Student: How does a binder grip a site made mostly of loops, where acidic and basic side chains mingle with bare backbone and a few greasy groups? The target is general secretion pathway protein GspH from Halieaceae, and the binder is a helical minibinder of 92 residues.

Target sequence: MTVVGIVLAVSVPASIRFYESMQYRQAIRDTVTLLAAARHRAVSTGEAQDVVINPQRRLVVLGKERRKLPKTVEIVVNTAREVNREDAGVIRFYPEGGSSGGGLDIERPGVGGVAIKVDWLLGSVSHEAYDFD

Starting binder: SEEIKKNLKEIKKLVEIFKEYKEKYEDKKDSFIYKYAKRKYRFFKKMYEAAKKLFNEGFSDIELLKRRVKILKEEAEEAVKELIEEEKEENQ

In silico complex, binder last:
């Protein structure tokens, strides 16, 4: 095995893991951003705004805005209301600033995850990372 | 204050309905009805306890709490309605 072959055998797997880590962090940012946008839009428009989270399709939707999450994550929802039998959850933001509550977890199997929570009283969006051990 | 108490009592009743459905289908743990009832029991029980705690502690913004508890009751009512509709469809 040449020096080039050894370098490639180490560098390619490391690059893949780094890329997947970046995708994971982007998925969290995209989801939090969309939830925050829904909250802001509810207040600014005076109309309730729904964020639909479909774990099976890895899709987070606000109106016409869609965020597809990477295949390397799993999503678990915890919401007041669901749509269809796909366990797609709905988080509603109200014009007065509250929400239907709940949230979602975005997980990397065997590594850890983030709990994204939406406050039912004021509608604020927060998140907290956790590790599997 | 009396409106909040009334709505909290109604939410408690709705939470008990989720519990009853969860127990009714406990021998069918793979069923949609069992899984749905279990998820909504856990969700709305937590929400009820949070709302009750704020009320008992004398949350300062009573009008905000009043609006949020009313909406929480409405969300629970809709979830119970969905549960009943799903049971009806599965038993046809």
């Amino acid at each position: 095995m040449t020096v080039v072959g050894i370098v490639l055998a180490v560098s390619v797997p490391a690059s893949i893991r780094f890329y997947e880590s970046m995708q994971y962090r982007q998925a969290i940012r995209d989801t939090v951003t969309l939830l925050a946008a829904a909250r802001h839009r509810a207040v600014s428009t005076g109309e309730a705004q729904d964020v639909v989270i479909n774990p099976q399709r890895r899709l987070v939707v606000l109106g016409k805005e869609r965020r597809k999450l990477p295949k390397t994550v799993e999503i678990v929802v915890n919401t007041a209301r669901e749509v269809n039998r796909e366990d797609a959850g709905v988080i509603r933001f109200y014009p007065e600033g509250g929400s239907s509550g709940g949230g979602l977890d975005i997980e990397r199997p065997g590594v850890g995850g983030v709990a994204i929570k939406v406050d039912w009283l004021l509608g604020s969006v927060s998140h907290e990372a956790y590790d599997f051990d | 204050s009396e409106e909040i108490k009334k709505n909290l009592k109604e939410i408690k009743k709705l939470v008990e309905i989720f519990k009853e459905y969860k127990e009714k289908y406990e021998d069918k743990k793979d069923s949609f009805i069992y899984k749905y009832a279990k998820r909504k029991y856990r969700f709305f029980k937590k929400m009820y306890e949070a709302a009750k705690k704020l009320f008992n502690e004398g949350f300062s913004d009573i009008e905000l709490l009043k609006r949020r508890v009313k909406i929480l009751k409405e969300e629970a009512e809709e979830a119970v309605k969905e549960l009943i509709e799903e049971e009806k469809e599965e038993n046809q």

Tutor: It has to make up for the water it displaces, pairing charges and covering nonpolar surface. All structures and binding effects here come from a prediction model, not from experiments. Each mutant carries swaps in the binder and is compared with the working design, the best so far.

Student: What happens with Phe43→Gln and Ala51→Tyr together?

Tutor: Predicted affinity decreases sharply. In the starting design, both sit on helix 2: Phe43 lies across the target's Asn78, Thr79, Ala80, Gly101 and Gly102, and Ala51 meets its Trp120. The mutant cannot be placed reliably. Lost ring contact or crowding by tyrosine could be responsible.

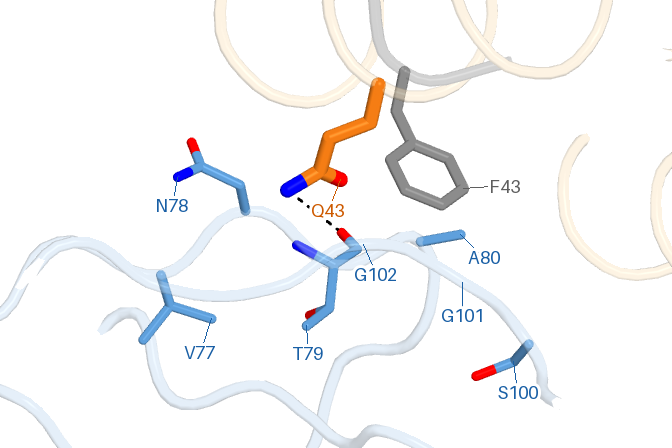
Phe43→Gln beside target Asn78 to Ala80, Gly101 and Gly102, with the old side chain gray, the new one orange and target residues blue. Here and below, any dashes link polar atoms that lie close in one sampled model; only those that persist from model to model count as bonds in the text.

Student: And Phe43→Gln with Tyr36→His?

Tutor: That pair is predicted to weaken binding. His36 touches target Glu82, as tyrosine does. Gln43 hydrogen-bonds to the backbone of target Asn78 but loses the glycines. Glycine leaves backbone exposed, which may suit a flat ring better, though neither swap is isolated.

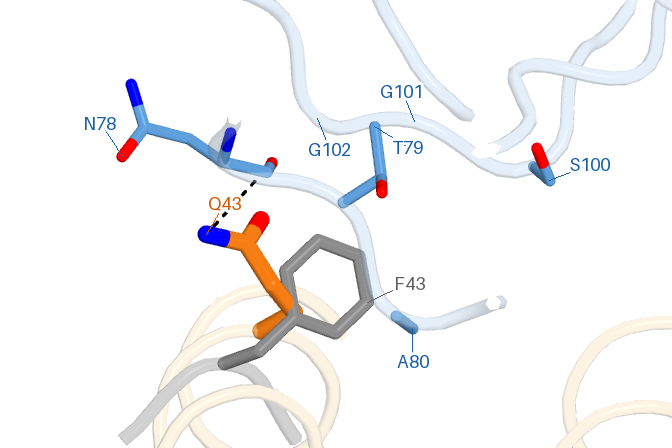
Phe43→Gln with target Asn78, Thr79, Ala80, Gly101 and Gly102.

Student: What about Glu75→Asp, on helix 3?

Tutor: It is predicted to be tolerated, with little change. The shorter acid keeps the salt bridge to target Arg81 and touches Ala80, but gives up the hydrogen bond to Tyr94. Charge may matter more than reach here. The working design stays as it is.

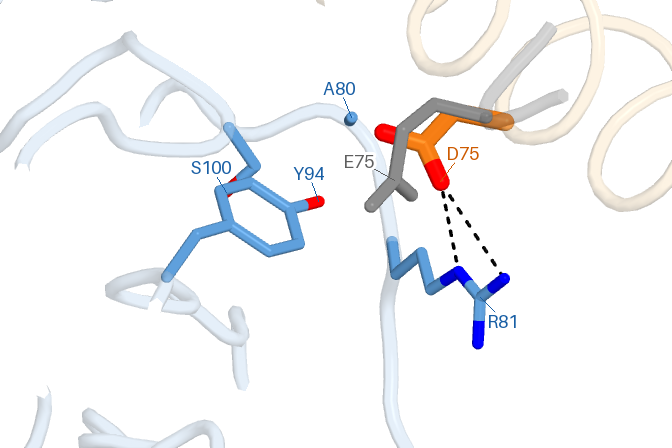
Glu75→Asp near target Ala80, Arg81 and Tyr94.

Student: What does Phe44→Ala do?

Tutor: The predicted effect is strongly negative. Phe44, on helix 2, rests against target Ala80, whereas alanine makes no lasting contact. The binder's Lys40 also loses its salt bridge to target Glu82, so the ring may help position its neighbors.

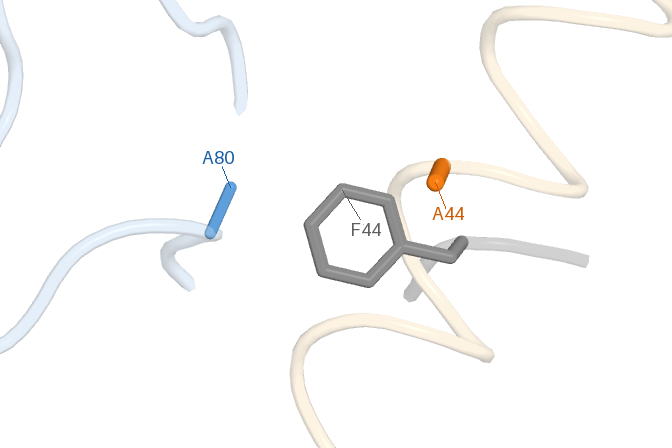
Phe44→Ala opposite target Ala80.

Student: Suppose we combine Arg39→Phe and Glu86→Arg?

Tutor: Predicted affinity is far lower. Arg39 on helix 2 normally pairs with the target's Glu82 and Asp87, and Glu86 on helix 3 with its Arg85. No dependable complex emerges, plausibly because one swap removes a complementary charge and the other reverses one.

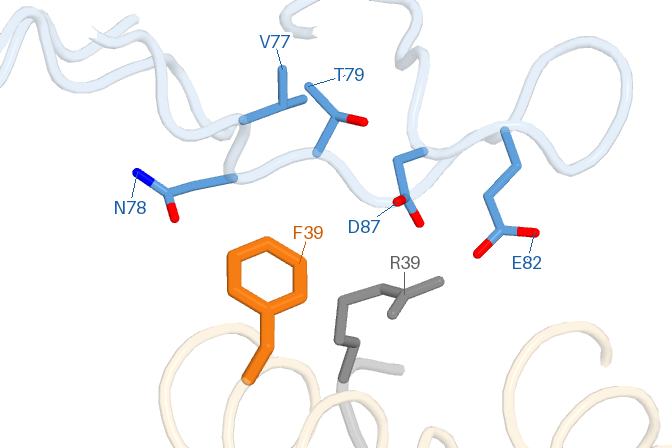
Arg39→Phe near target Glu82 and Asp87.

Student: How about Ala79→Leu with Glu82→His?

Tutor: These are predicted to be very damaging. Both are on helix 3, where Ala79 only grazes target Ala80, and the binder's Glu82 only grazes the target's own Glu82. The mutant's placement is uncertain. Leucine might crowd the interface, but such faint contacts explain little.

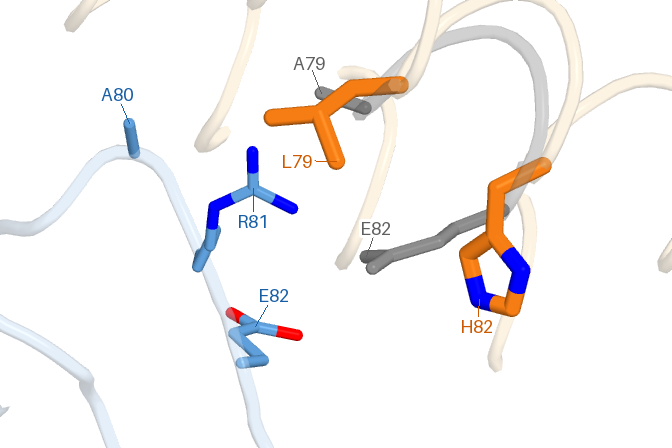
Ala79→Leu and Glu82→His near target Ala80, Arg81 and Glu82.

Student: And Glu75→Arg?

Tutor: It is predicted to weaken binding greatly. The salt bridge to target Arg81 and the hydrogen bond to Tyr94 disappear, and the new positive charge lies near target Arg92. Since aspartate is tolerated, this basic patch appears to want an acid.

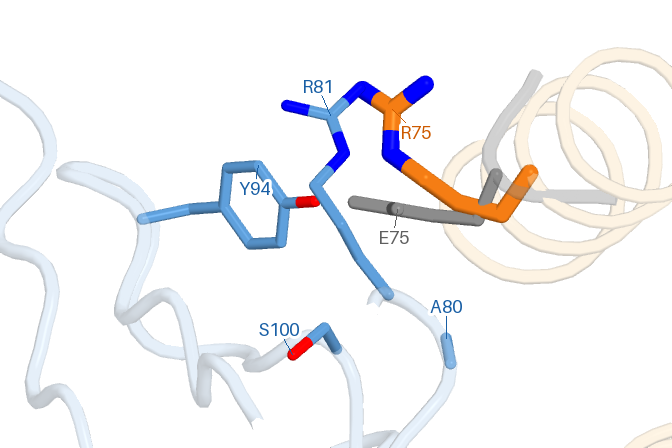
Glu75→Arg near target Arg81 and Tyr94.

Student: What follows from Lys40→Asp plus Phe43→Ile?

Tutor: Predicted affinity decreases steeply. Lys40, on helix 2, ordinarily donates a hydrogen bond to the backbone of target Thr79 and pairs with target Glu82. Aspartate can do neither, and branched isoleucine lacks Phe43's flat face. Either could matter, but the model offers no trustworthy arrangement to inspect.

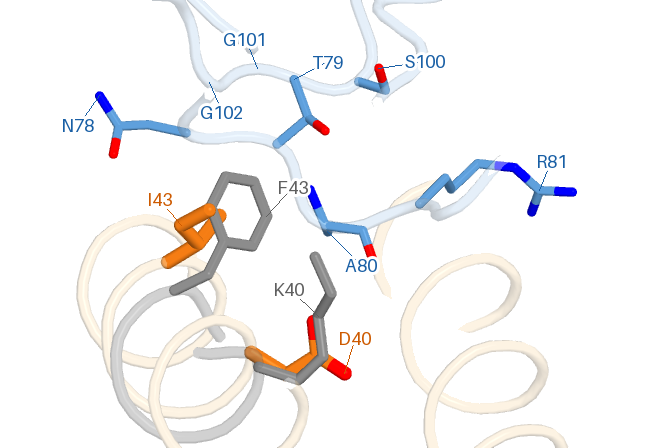
Lys40→Asp and Phe43→Ile near target Asn78 to Arg81, Gly101 and Gly102.

Student: And Lys40→Arg with Phe59→Ala?

Tutor: The predicted effect is heavily negative. Arg40 preserves lysine's contacts and adds a hydrogen bond to the backbone of target Ala80. Position 59, in a binder loop, loses its hold on target Leu121. That suggests the missing ring is costly, although arginine's bulk cannot be ruled out.

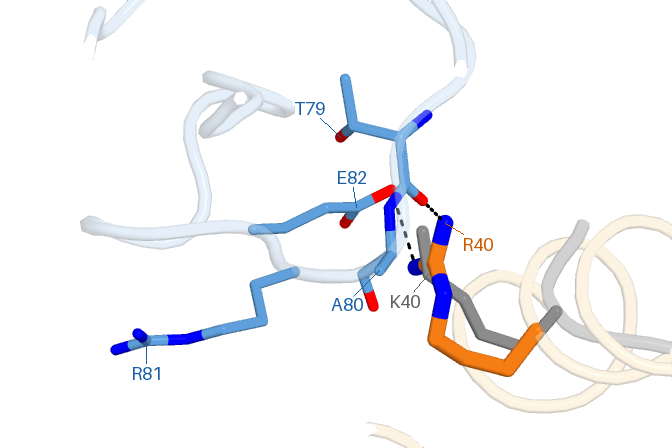
Lys40→Arg beside target Thr79, Ala80 and Glu82.

Student: What about Met47→Ala alone?

Tutor: It is predicted to be severely damaging. Met47 reaches from helix 2 to target Trp120, and with alanine the binder finds no convincing position. A long, flexible nonpolar chain can mold itself to a tryptophan ring, and a methyl group probably falls short.

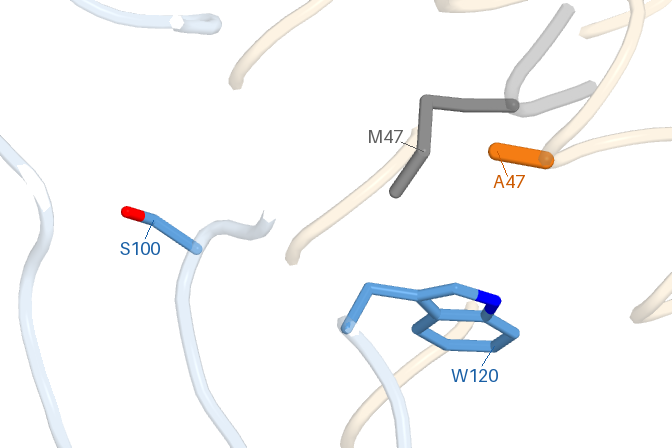
Met47→Ala near target Ser100 and Trp120.

Student: What does Phe32→Tyr do?

Tutor: It is predicted to strengthen binding. Both rings lie against target Arg85 from helix 2. The hydroxyl may suit these polar surroundings, but no new contact appears to explain the gain. This mutant becomes the working design.

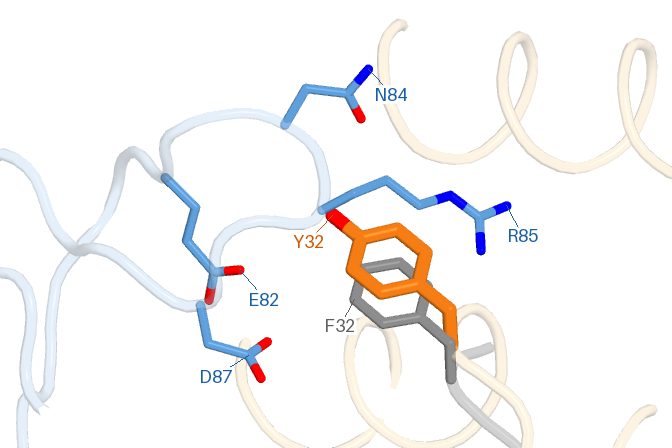
Phe32→Tyr among target Glu82, Asn84, Arg85 and Asp87.

Student: From there, how does Phe44→Gln fare?

Tutor: Predicted affinity is much lower. Glutamine fails to stay against target Ala80, and the binder's Phe43 slips off target Gly101. A polar amide seems a poor cover for alanine's methyl group.

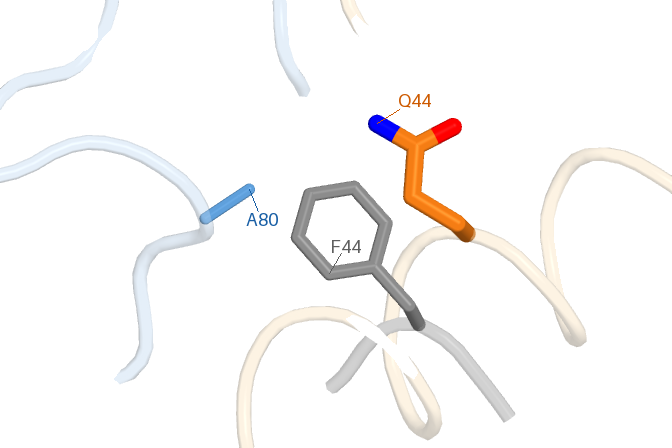
Phe44→Gln opposite target Ala80.

Student: And Glu86→Val?

Tutor: Predicted affinity is essentially unchanged. The hydrogen bond to target Asn84 and salt bridge to Arg85 go, but valine leans on that arginine, and the binder's Glu89 picks up a salt bridge to it. That may compensate. The swap is not carried forward.

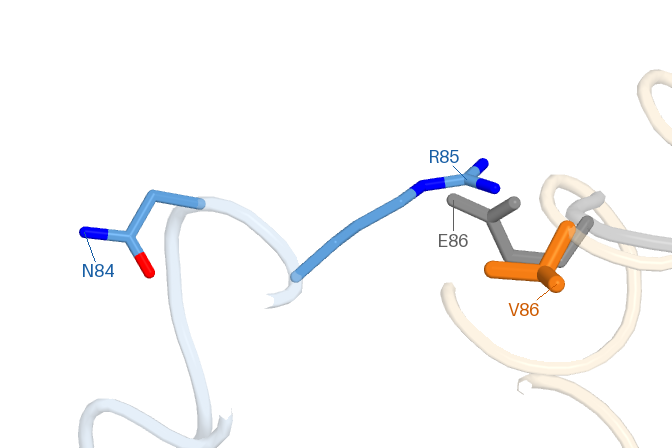
Glu86→Val beside target Asn84 and Arg85.

Student: What about Tyr32→Thr with Phe44→Asp?

Tutor: Together they are predicted to weaken binding drastically. The rings that meet target Arg85 and Ala80 are both gone, and no reliable binding geometry remains. Other losses of Phe44 are costly on their own, so this says little about threonine.

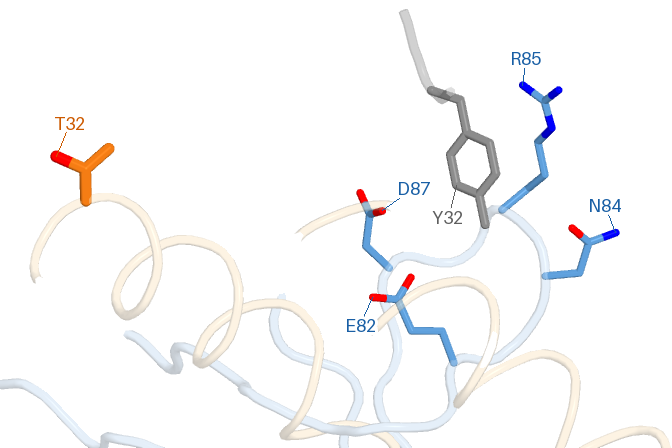
Tyr32→Thr laid onto the earlier design's pose, near target Glu82, Asn84, Arg85 and Asp87.

Student: And Ile71→Tyr with Glu82→Phe?

Tutor: Predicted affinity increases. On helix 3, Tyr71 keeps isoleucine's contact with target Tyr94 and adds a hydrogen bond to Glu96. Phe82 settles against target Val83 and Asn84, replacing an acid that hardly reaches the target. The binder's Tyr32 also gains a hydrogen bond to target Glu82. Either swap could be the source of the gain, and both enter the working design.

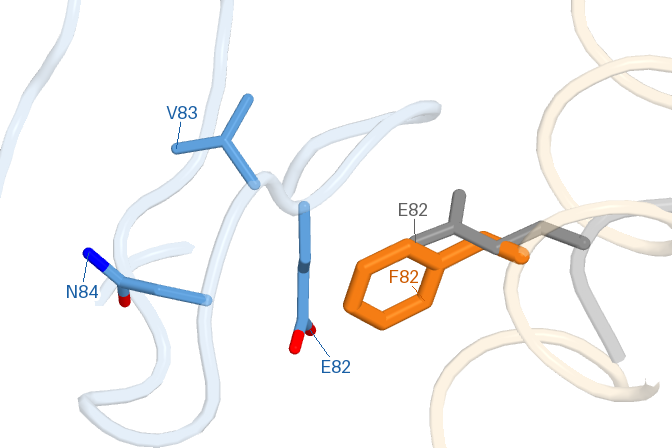
Glu82→Phe beside target Glu82, Val83 and Asn84.

Student: How does Tyr32→Trp compare with that?

Tutor: The predicted effect is about neutral. Tryptophan still covers target Arg85, trading tyrosine's hydrogen bonds to target Glu82 and the Asn84 backbone for one to Asp87. Either ring with a hydrogen-bond donor seems to serve. Tyrosine stays.

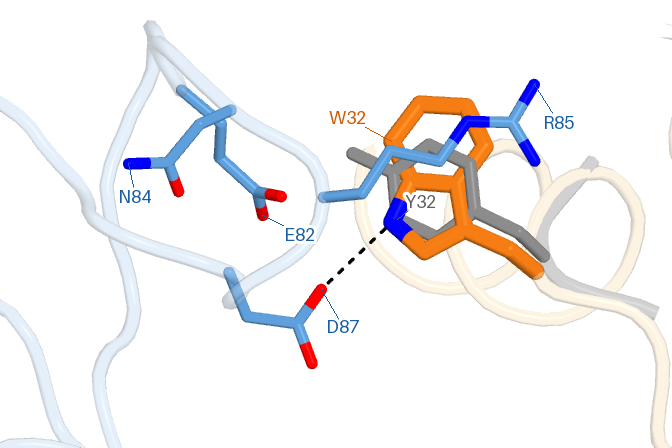
Tyr32→Trp among target Glu82, Asn84, Arg85 and Asp87.

Student: What about Arg68→Trp?

Tutor: Predicted affinity is lower. From helix 3, Arg68 lies along target Gly98, Trp120 and Leu121 and hydrogen-bonds to the backbones of Gly97 and Leu121. Tryptophan spreads onto Tyr94 and Glu96 as well, but loses the Gly97 bond. Broader contact apparently does not replace arginine's charge and its ability to bridge backbone groups.

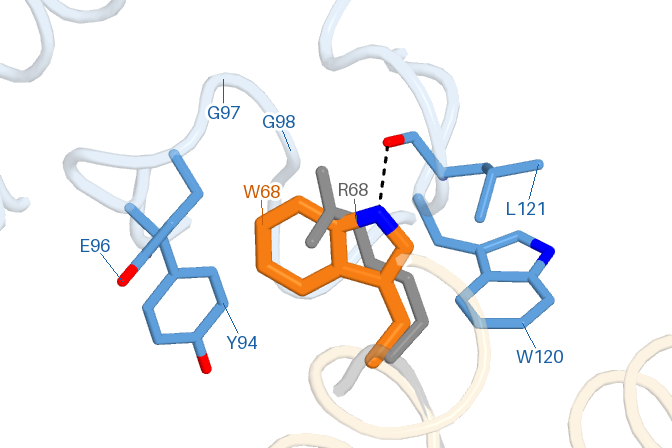
Arg68→Trp among target Tyr94, Glu96 to Gly98, Trp120 and Leu121.

Student: And Phe44→Lys?

Tutor: The predicted effect is strongly negative. Lysine only brushes target Ala80, and the binder's Arg39 loses its salt bridge to target Asp87. As with alanine and glutamine, the binder's Lys40 lets go of the target's Thr79 backbone, suggesting a wider shift.

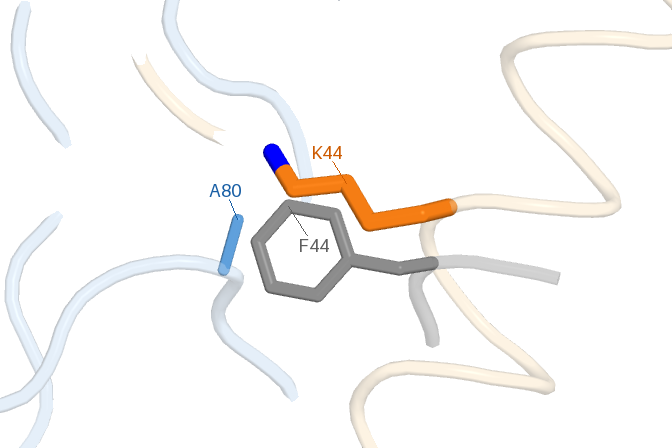
Phe44→Lys opposite target Ala80.

Student: What happens with Phe44→Met and Leu65→Phe?

Tutor: The pair is predicted to weaken binding. Methionine maintains contact with target Ala80, while position 65 on helix 3 only skims target Trp120 with either side chain. Nonpolar character may partly substitute for the ring at 44, but the second swap clouds that inference.

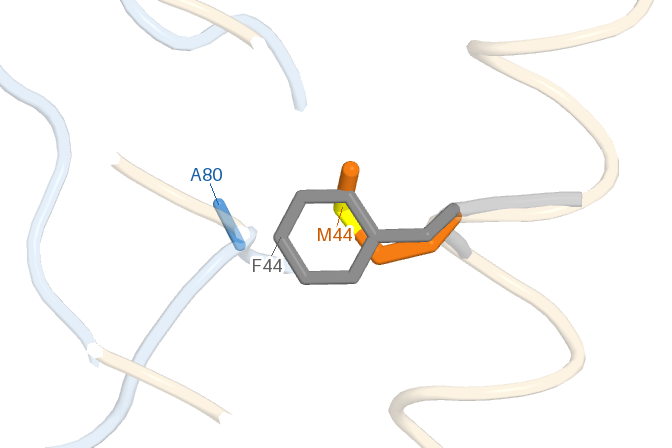
Phe44→Met opposite target Ala80.

Student: Which design comes out best overall?

Tutor: The one carrying Phe32→Tyr, Ile71→Tyr and Glu82→Phe. Its predicted affinity is far higher than the starting design's, and its interface is modelled with confidence.

Final binder: SEEIKKNLKEIKKLVEIFKEYKEKYEDKKDSYIYKYAKRKYRFFKKMYEAAKKLFNEGFSDIELLKRRVKYLKEEAEEAVKFLIEEEKEENQ

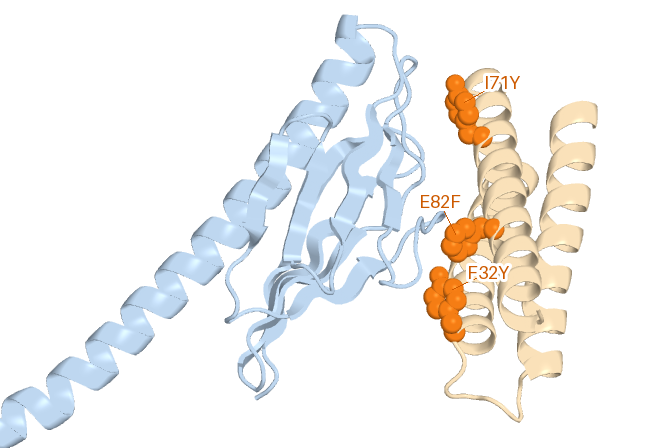
The whole final complex, with the target pale blue, the binder pale orange and side chains that differ from the start as orange spheres.

Student: So what does this target want from a binder?

Tutor: The predictions favor substantial nonpolar side chains on helix 2: Phe44 against target Ala80, Met47 against target Trp120 and, on evidence from paired swaps only, Phe43 over the target's glycines.

Around these, they favor matched charges: an acid at binder position 75 for target Arg81, and probably Arg39 and Lys40 for the target's Glu82 and Asp87. Arg68 is preferred to tryptophan against the target's loop backbone. Tyrosine or tryptophan at 32 suits target Arg85, and Tyr71 and Phe82 are favored as a pair, facing the target's Tyr94 and Glu96, and its Val83 and Asn84, respectively. Position 86 is more forgiving, accepting valine.

The predictions argue against small, polar or charged replacements at 44, trimming Met47 to alanine, and placing a positive charge at 75, beside the target's arginines.